Designing a minibinder against CSKMT

A surface that mixes charged, polar and aromatic side chains sets a binder a chemical problem: it must cover oily groups without stranding polar ones that give up their water. Such a site lies on the mitochondrial citrate synthase-lysine N-methyltransferase CSKMT of Nematostella vectensis.

The target sequence, possibly a single domain: MKNTNLSDMSFWEKFYKSRGPNNTFEWFLDFQDVHNSLDKYIHKDSHINTLDLGCGTSEFCIQLFYYLRGNCKVAGIDFSEEAIQVMRNLLRQHGLDDSVFSLHVGNVLDLPFSRECFDIIIDKGTADAVLRSPAAETAFCAVLVEACRVLKSEGTILQFSDESPEVRMDLLTKASQLCHQQNMGHMSFYFQEIGCRSGIERFMYVLQKTGPTGTS

The starting 64-residue minibinder: MARIIKLIHDNRDRLRDYLLEEFGEEYSDEIDSVVFGQLPLEQMLPDEQKVFAVAERYVLAISR

Computed backbone of the complex, before any changes:
Amino acid sequence: MKNTNLSDMSFWEKFYKSRGPNNTFEWFLDFQDVHNSLDKYIHKDSHINTLDLGCGTSEFCIQLFYYLRGNCKVAGIDFSEEAIQVMRNLLRQHGLDDSVFSLHVGNVLDLPFSRECFDIIIDKGTADAVLRSPAAETAFCAVLVEACRVLKSEGTILQFSDESPEVRMDLLTKASQLCHQQNMGHMSFYFQEIGCRSGIERFMYVLQKTGPTGTS
Amino acid sequence: MARIIKLIHDNRDRLRDYLLEEFGEEYSDEIDSVVFGQLPLEQMLPDEQKVFAVAERYVLAISR
Repeated sequence: MKNTNLSDMSFWEKFYKSRGPNNTFEWFLDFQDVHNSLDKYIHKDSHINTLDLGCGTSEFCIQLFYYLRGNCKVAGIDFSEEAIQVMRNLLRQHGLDDSVFSLHVGNVLDLPFSRECFDIIIDKGTADAVLRSPAAETAFCAVLVEACRVLKSEGTILQFSDESPEVRMDLLTKASQLCHQQNMGHMSFYFQEIGCRSGIERFMYVLQKTGPTGTS
Repeated sequence: MARIIKLIHDNRDRLRDYLLEEFGEEYSDEIDSVVFGQLPLEQMLPDEQKVFAVAERYVLAISR
């Protein structure tokens, strides 16, 4: 996979600034593309803690919040201050405050959360962007190790990508091995096709944390 | 438009190299937005639209 600017904070700051404070942006899929596939992993009758990993200016987890009829708590994190400011404006328009939907400027390689805080982690495009860095596979695995650290036992990561399983499953195997080696738990994983848009196949990779975590 | 988005997606690395030669490194952000963003045309900025027009011609040419 060839390096691009998509892993760079300066690219994203320019991208968000250029589009203005009120423009939200969805990369390659939106909530409507996937909501029918979520019922197996996101139970409407449970109050769930959700992390939007690399949230950008996506409305995905706002739509998820309404899908769950507010029976959830969401944290969004992105390294772009500009993206987070756009998201603050959007949440204000929806009447959502920090008690139900908190926003964080931060690095997905060093999450500002305690271990085992989240039931569900949403990764829509963040792992893909990280793979475009010079560190590529190493950075991809490091993101998933941090995600696994903050994920509860029996929690789920939903990773959305247009990268095919032939390539992605090898990366997920390596990330799972690293999680285990670092005592962050055992991750099992599989994928589900979401269908095509514009002839481009899209996938939901499902990573599930099982068994006891090591040192807490 | 759907066909062009698919052609861009299927040729991302080759297209990126071509666009960098055509526009120069100072356009690398606009190039990456067009090549990887799957942006609807109405959400493209003026310089992204210029890049997209060249990208479209290139991918149509190599698809024949």

All structures and binding changes here are computed, and none is confirmed by measurement. Each variant swaps residues in the binder and is compared with the reference, the best design so far. Residues belong to the binder unless called the target's.

1. I'm tempted to drop aspartate in place of Glu42 from the panel. Would that mean missing a better predicted binder? No, it is predicted to bind about the same. Neither side chain makes steady contact with the target from this loop position, so shortening it while keeping the charge probably changes little. The starting design remains the reference.

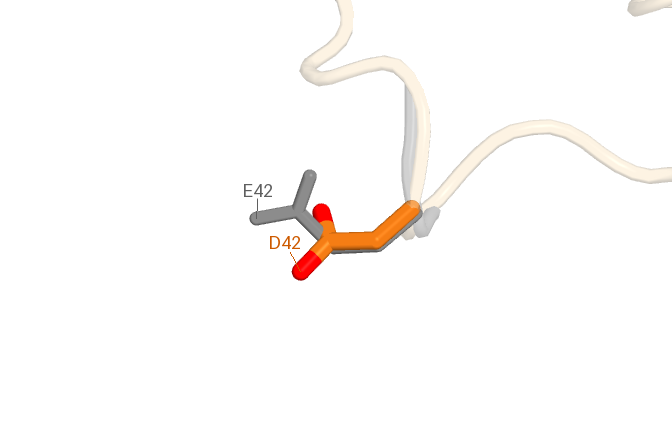
Aspartate (new side chain, orange) in place of Glu42 (old, gray), with no target residue (blue in the close-ups) near enough to draw. Dashes in these pictures mark polar contacts in a single prediction; only those that persist from model to model count as bonds in the text.

2. Is predicted binding impaired by arginine in place of Phe36? Yes, impaired, so phenylalanine stays. From helix 2, its ring rests against the target's Thr4, Leu6 and Arg132. The variant cannot be placed reliably, but arginine plausibly covers the leucine less well and brings positive charge beside the target's own arginine.

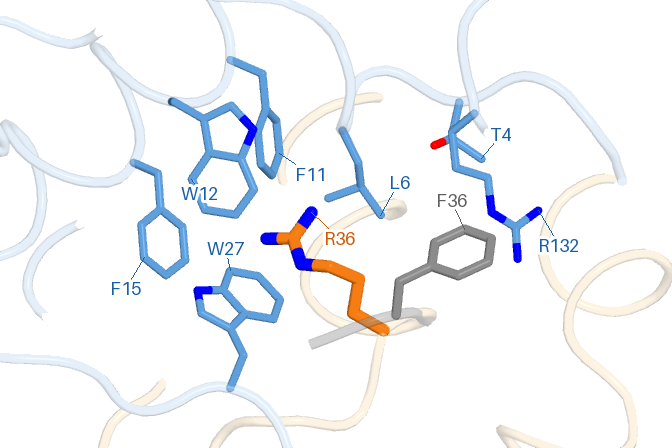
Arginine in place of Phe36, overlaid on the earlier pose, near the target's Thr4, Leu6 and Arg132.

3. I hope you don't mind my asking, but do aspartate in place of Leu45 and phenylalanine in place of Glu48 reduce the modelled hold? Yes, the predicted hold is reduced, and both are discarded. Leu45, in a loop, lies against the target's Ser18 and Arg19, while Glu48 in helix 3 forms a salt bridge with that arginine. No dependable pose emerges. Moving the negative charge to position 45 apparently fails to make up for what the pair removes.

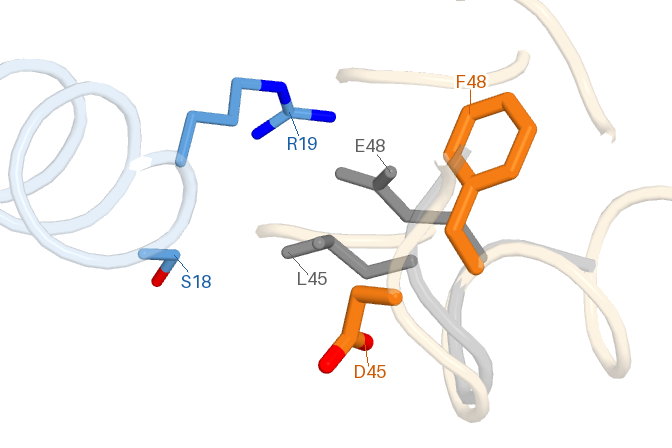
Aspartate in place of Leu45 and phenylalanine in place of Glu48, overlaid on the earlier pose, with the target's Ser18 and Arg19.

4. Would skipping glycine in place of Ala2 with arginine in place of Lys6 mean missing a better predicted binder? No, drop the pair; predicted binding declines. These helix 1 residues touch a target loop, Ala2 at Ser198 and Lys6 at Gly199. The variant's placement is uncertain. Glycine may loosen the helix, or arginine's broader tip may fit poorly, but the effects cannot be separated.

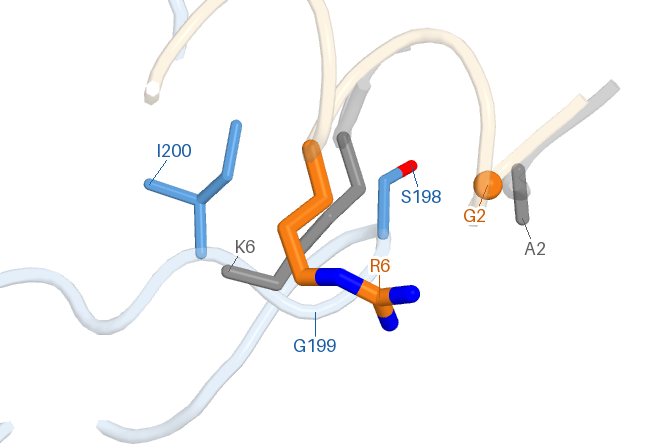
Glycine in place of Ala2 and arginine in place of Lys6, with the target's Ser198, Gly199 and Ile200.

5. Is predicted binding impaired by alanine in place of Val35 and methionine in place of Leu39? Not at all; it's enhanced, and this variant becomes the reference. Position 35, in helix 2, has no steady target contact before or after. In the following loop, Leu39 only grazes the target's Phe15, Arg19 and Phe25, whereas methionine settles against Phe25. Asp32 also gains contact with the target's Thr4, though His9 loses its hydrogen bond to the target's Asp162. Flexible methionine may suit the aromatic ring better, but neither swap is tested alone.

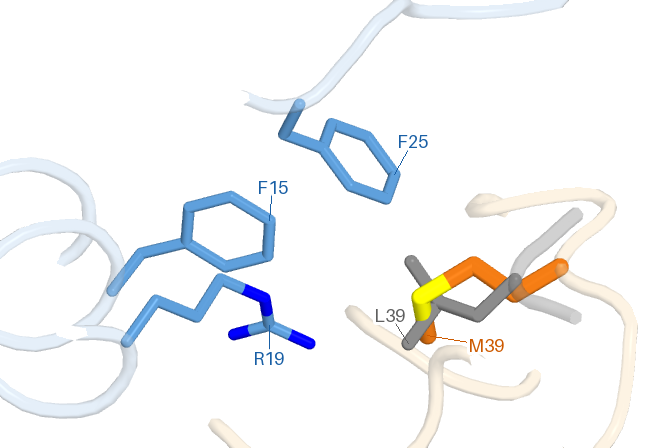
Methionine in place of Leu39, with the target's Phe15, Arg19 and Phe25.

6. May I ask whether glutamine in place of Lys6 and alanine in place of Glu48 reduce the modelled hold? Yes, the predicted hold is greatly reduced, and the reference stands. Lys6 touches the target's Gly199, and Glu48 pairs with the target's Arg19. The variant has no trustworthy pose. Alanine cannot make that salt bridge, a plausible cost, though glutamine may contribute too.

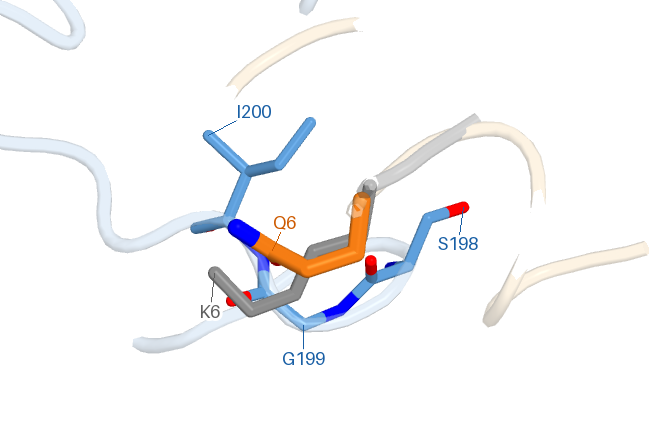
Glutamine in place of Lys6, overlaid on the earlier pose, with the target's Ser198, Gly199 and Ile200.

7. I'm tempted to drop alanine in place of Ile5 with serine in place of Asp13. Would I miss a better predicted binder? No, drop them; predicted binding declines. Along helix 1, Ile5 leans on the target's Ser198, and Asp13 forms a salt bridge with the target's Arg132. The new contacts are unresolved, and the loss of bulk, of charge or of both could be responsible.

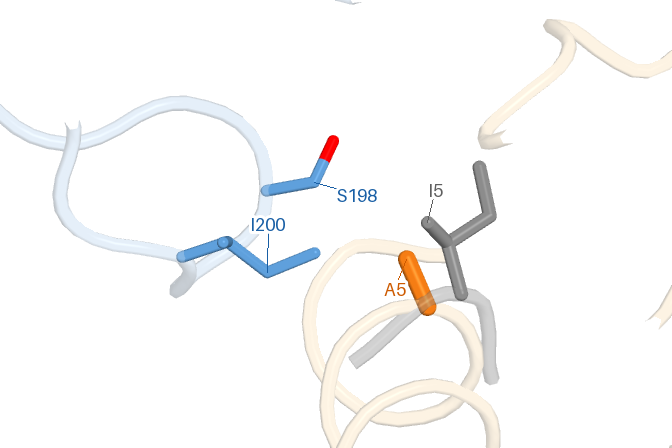
Alanine in place of Ile5, with the target's Ser198 and Ile200.

8. Is predicted binding impaired by leucine in place of Gly37? Not at all; it's greatly enhanced, making this the new reference. The loop glycine merely brushes the target's Phe25 and Trp27. Leucine nestles among the target's Leu6, Phe11, Trp12, Phe15, Phe25 and Trp27. In addition, the backbone of Phe36 gains a hydrogen bond to the target's Trp27, and Met39 meets the target's Phe15. The likely explanation is that leucine fills a hydrophobic pocket that glycine leaves empty, shielding oily surface from water and steadying its neighbours.

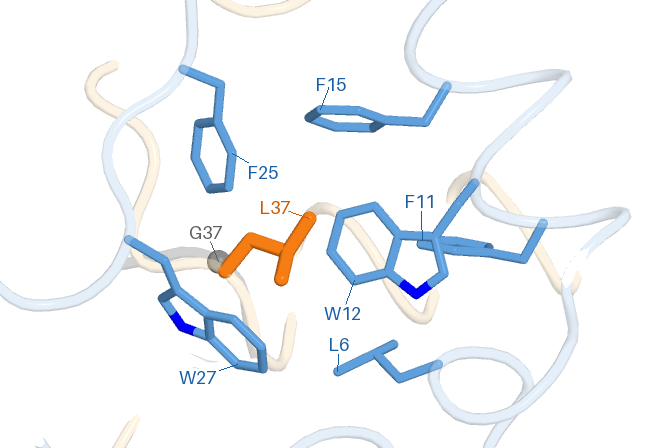
Leucine in place of Gly37, with the target's Leu6, Phe11, Trp12, Phe15, Phe25 and Trp27.

9. If you don't mind my asking, do lysine in place of Arg16 and glutamine in place of Asp17 reduce the modelled hold? Yes, the predicted hold is reduced, so neither is kept. In helix 1, Arg16 lies against the target's Thr4, while lysine only skims the target's Asn3, Thr4 and Asn5. Asp17 forms a salt bridge with the target's Lys2, but neutral glutamine finds no steady partner, and Asp13 loses touch with that lysine too. Together the swaps seem to loosen the grip on this stretch of the target.

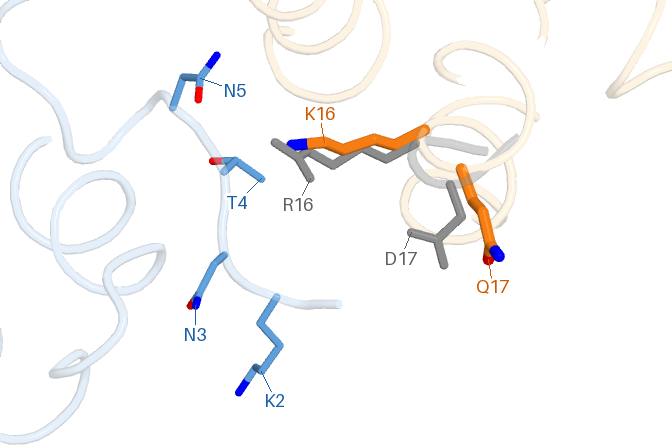
Lysine in place of Arg16 and glutamine in place of Asp17, with the target's Lys2, Asn3, Thr4 and Asn5.

10. Would leaving out alanine in place of Ser28 with threonine in place of Leu45 cost me a better predicted binder? No, leave them out; predicted binding declines sharply. Ser28, in helix 2, hydrogen-bonds to the target's Asn5, which alanine's methyl group cannot do. Threonine, shorter than leucine, hardly reaches the target's Ser18 and Arg19. The binder also shifts: Asp13 and Asp17 lose their contacts with the target's Lys2, and Asp32 parts from the target's Leu6. Weakening two separate footholds may be what allows the movement.

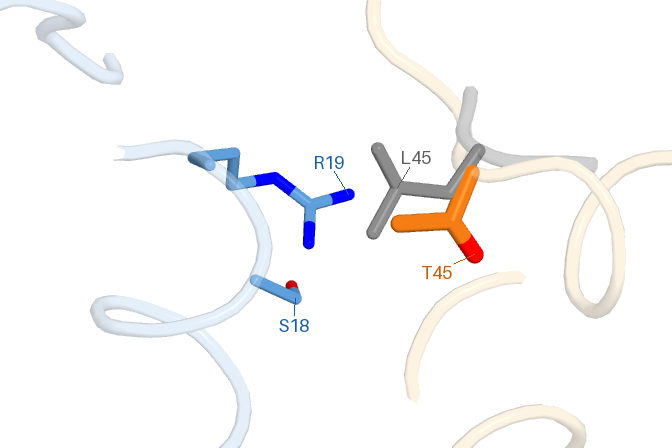
Threonine in place of Leu45, with the target's Ser18 and Arg19.

11. Is predicted binding impaired by serine in place of Pro40? No, it's preserved at about the same level, and the reference keeps proline. Neither residue steadily touches the target, and the loop appears to tolerate losing proline's rigidity.

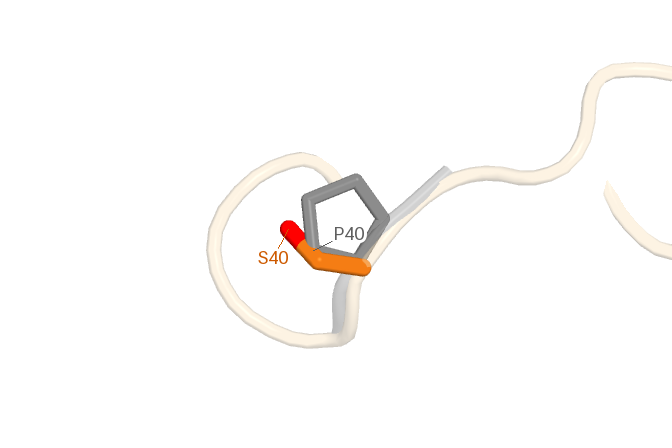
Serine in place of Pro40, with no target residue near enough to draw.

12. Might I ask whether glycine in place of Leu45 and threonine in place of Glu48 reduce the modelled hold? Yes, the predicted hold is much reduced, and both are set aside. No reliable pose is found. Glycine has no side chain to lay against the target's Ser18 and Arg19, and threonine has no charge for the salt bridge, so the pair probably gives up both ways of holding that arginine.

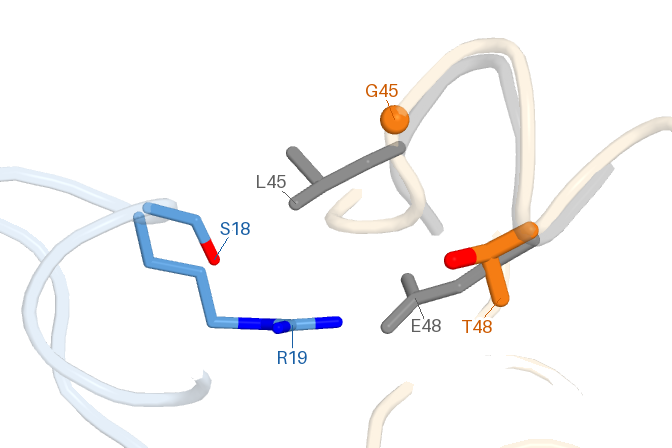
Glycine in place of Leu45 and threonine in place of Glu48, overlaid on the earlier pose, with the target's Ser18 and Arg19.

13. I'm tempted to drop lysine in place of Glu48. Would that mean missing a better predicted binder? No, drop it; predicted binding declines steeply. The pose is uncertain, but lysine would replace attraction to the target's Arg19 with repulsion. This swap isolates position 48, and the lost salt bridge offers an explanation that also fits the paired swaps to phenylalanine, alanine and threonine.

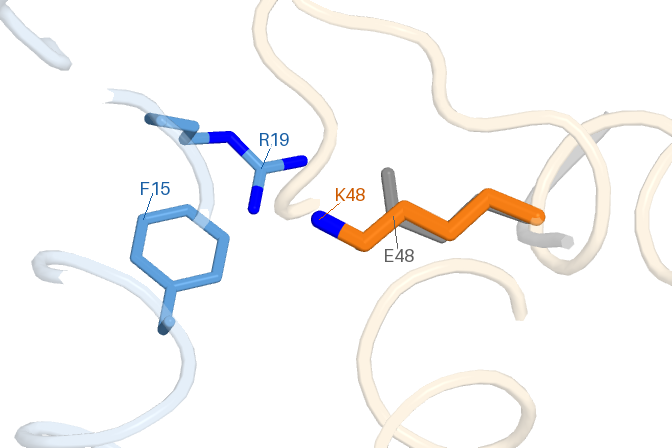
Lysine in place of Glu48, overlaid on the earlier pose, with the target's Phe15 and Arg19.

14. Is predicted binding impaired by asparagine in place of Asp29? Yes, severely, so aspartate stays. From helix 2, Asp29 hydrogen-bonds to the target's Asn5, touches the target's Phe11 and Lys14, and forms a salt bridge with that lysine. The variant cannot be positioned with confidence. Asparagine has nearly the same shape and can still form hydrogen bonds, which points to the missing charge.

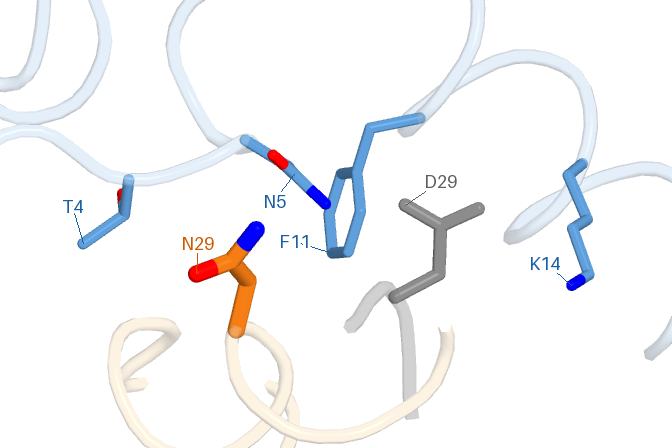
Asparagine in place of Asp29, overlaid on the earlier pose, with the target's Asn5, Phe11 and Lys14.

15. Forgive my asking, but do valine in place of Asp29 and alanine in place of Asp32 reduce the modelled hold? Yes, the predicted hold falls a long way, and the reference is unchanged. Asp32, a helical turn beyond Asp29, lies along the target's Thr4, Asn5 and Leu6 and hydrogen-bonds to that asparagine's backbone. No firm pose results. Neither new side chain can form a hydrogen bond or salt bridge, though losing Asp29 alone might explain the decline.

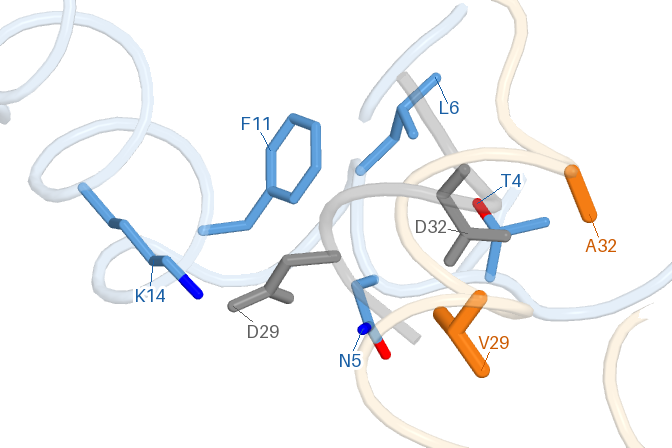
Valine in place of Asp29 and alanine in place of Asp32, overlaid on the earlier pose, with the target's Asn5, Leu6 and Lys14.

16. Would dropping methionine in place of Asp29 mean missing a better predicted binder? No, drop it; predicted binding declines greatly. Methionine still touches the target's Phe11 and Lys14, but the salt bridge and the hydrogen bond to the target's Asn5 are gone. Asp32 gains a hydrogen bond to that asparagine and loses contact with the target's Thr4. As with asparagine and valine, a neutral side chain seems unable to replace the carboxylate.

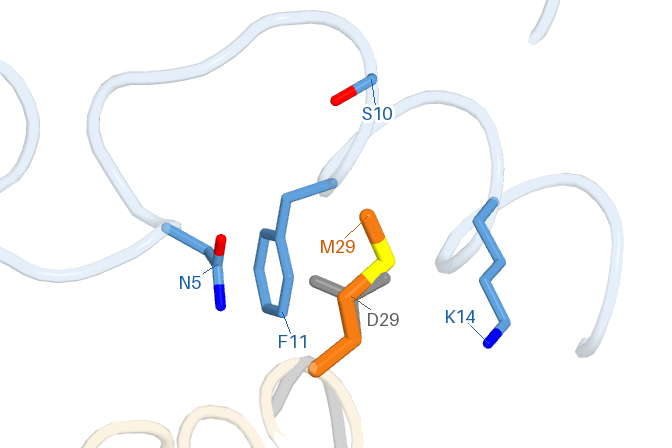
Methionine in place of Asp29, with the target's Asn5, Ser10, Phe11 and Lys14.

The best design overall is variant 8, carrying alanine in place of Val35, leucine in place of Gly37 and methionine in place of Leu39. Its interface is modelled with confidence, and it is predicted to bind far better than the start.

Its sequence: MARIIKLIHDNRDRLRDYLLEEFGEEYSDEIDSVAFLQMPLEQMLPDEQKVFAVAERYVLAISR

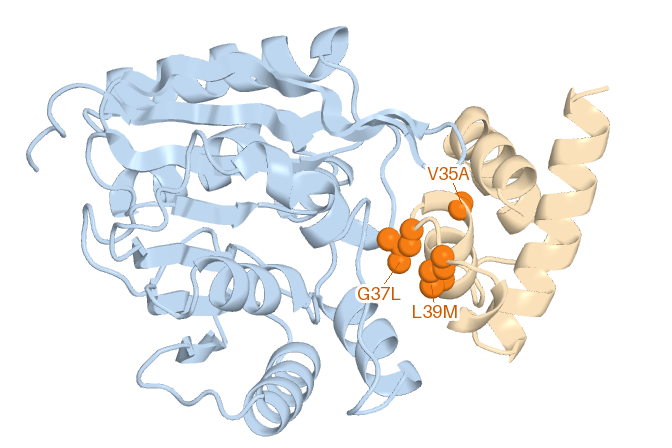
The final complex, with the target pale blue, the binder pale orange and side chains that differ from the start as orange spheres.

For this target, the predictions favor a hydrophobic centre with well-placed negative charges around it. Leucine at position 37 fills the target's aromatic pocket, flanked by Phe36 and Met39, although methionine's separate benefit is unproven. Aspartate at position 29 and glutamate at position 48 meet the target's Lys14 and Arg19.

With evidence only from paired swaps, the predictions also favor keeping leucine at position 45, the hydrogen bonds of Ser28 and Asp32 to the target's Asn5, the charges of Asp13 and Asp17, and the helix 1 contacts of Ala2, Ile5, Lys6 and Arg16. Positions 40 and 42 tolerate the swaps tried. What the predictions advise against is an empty pocket at position 37, a neutral side chain at 29, and positive charge at 36 or 48, beside the target's arginines.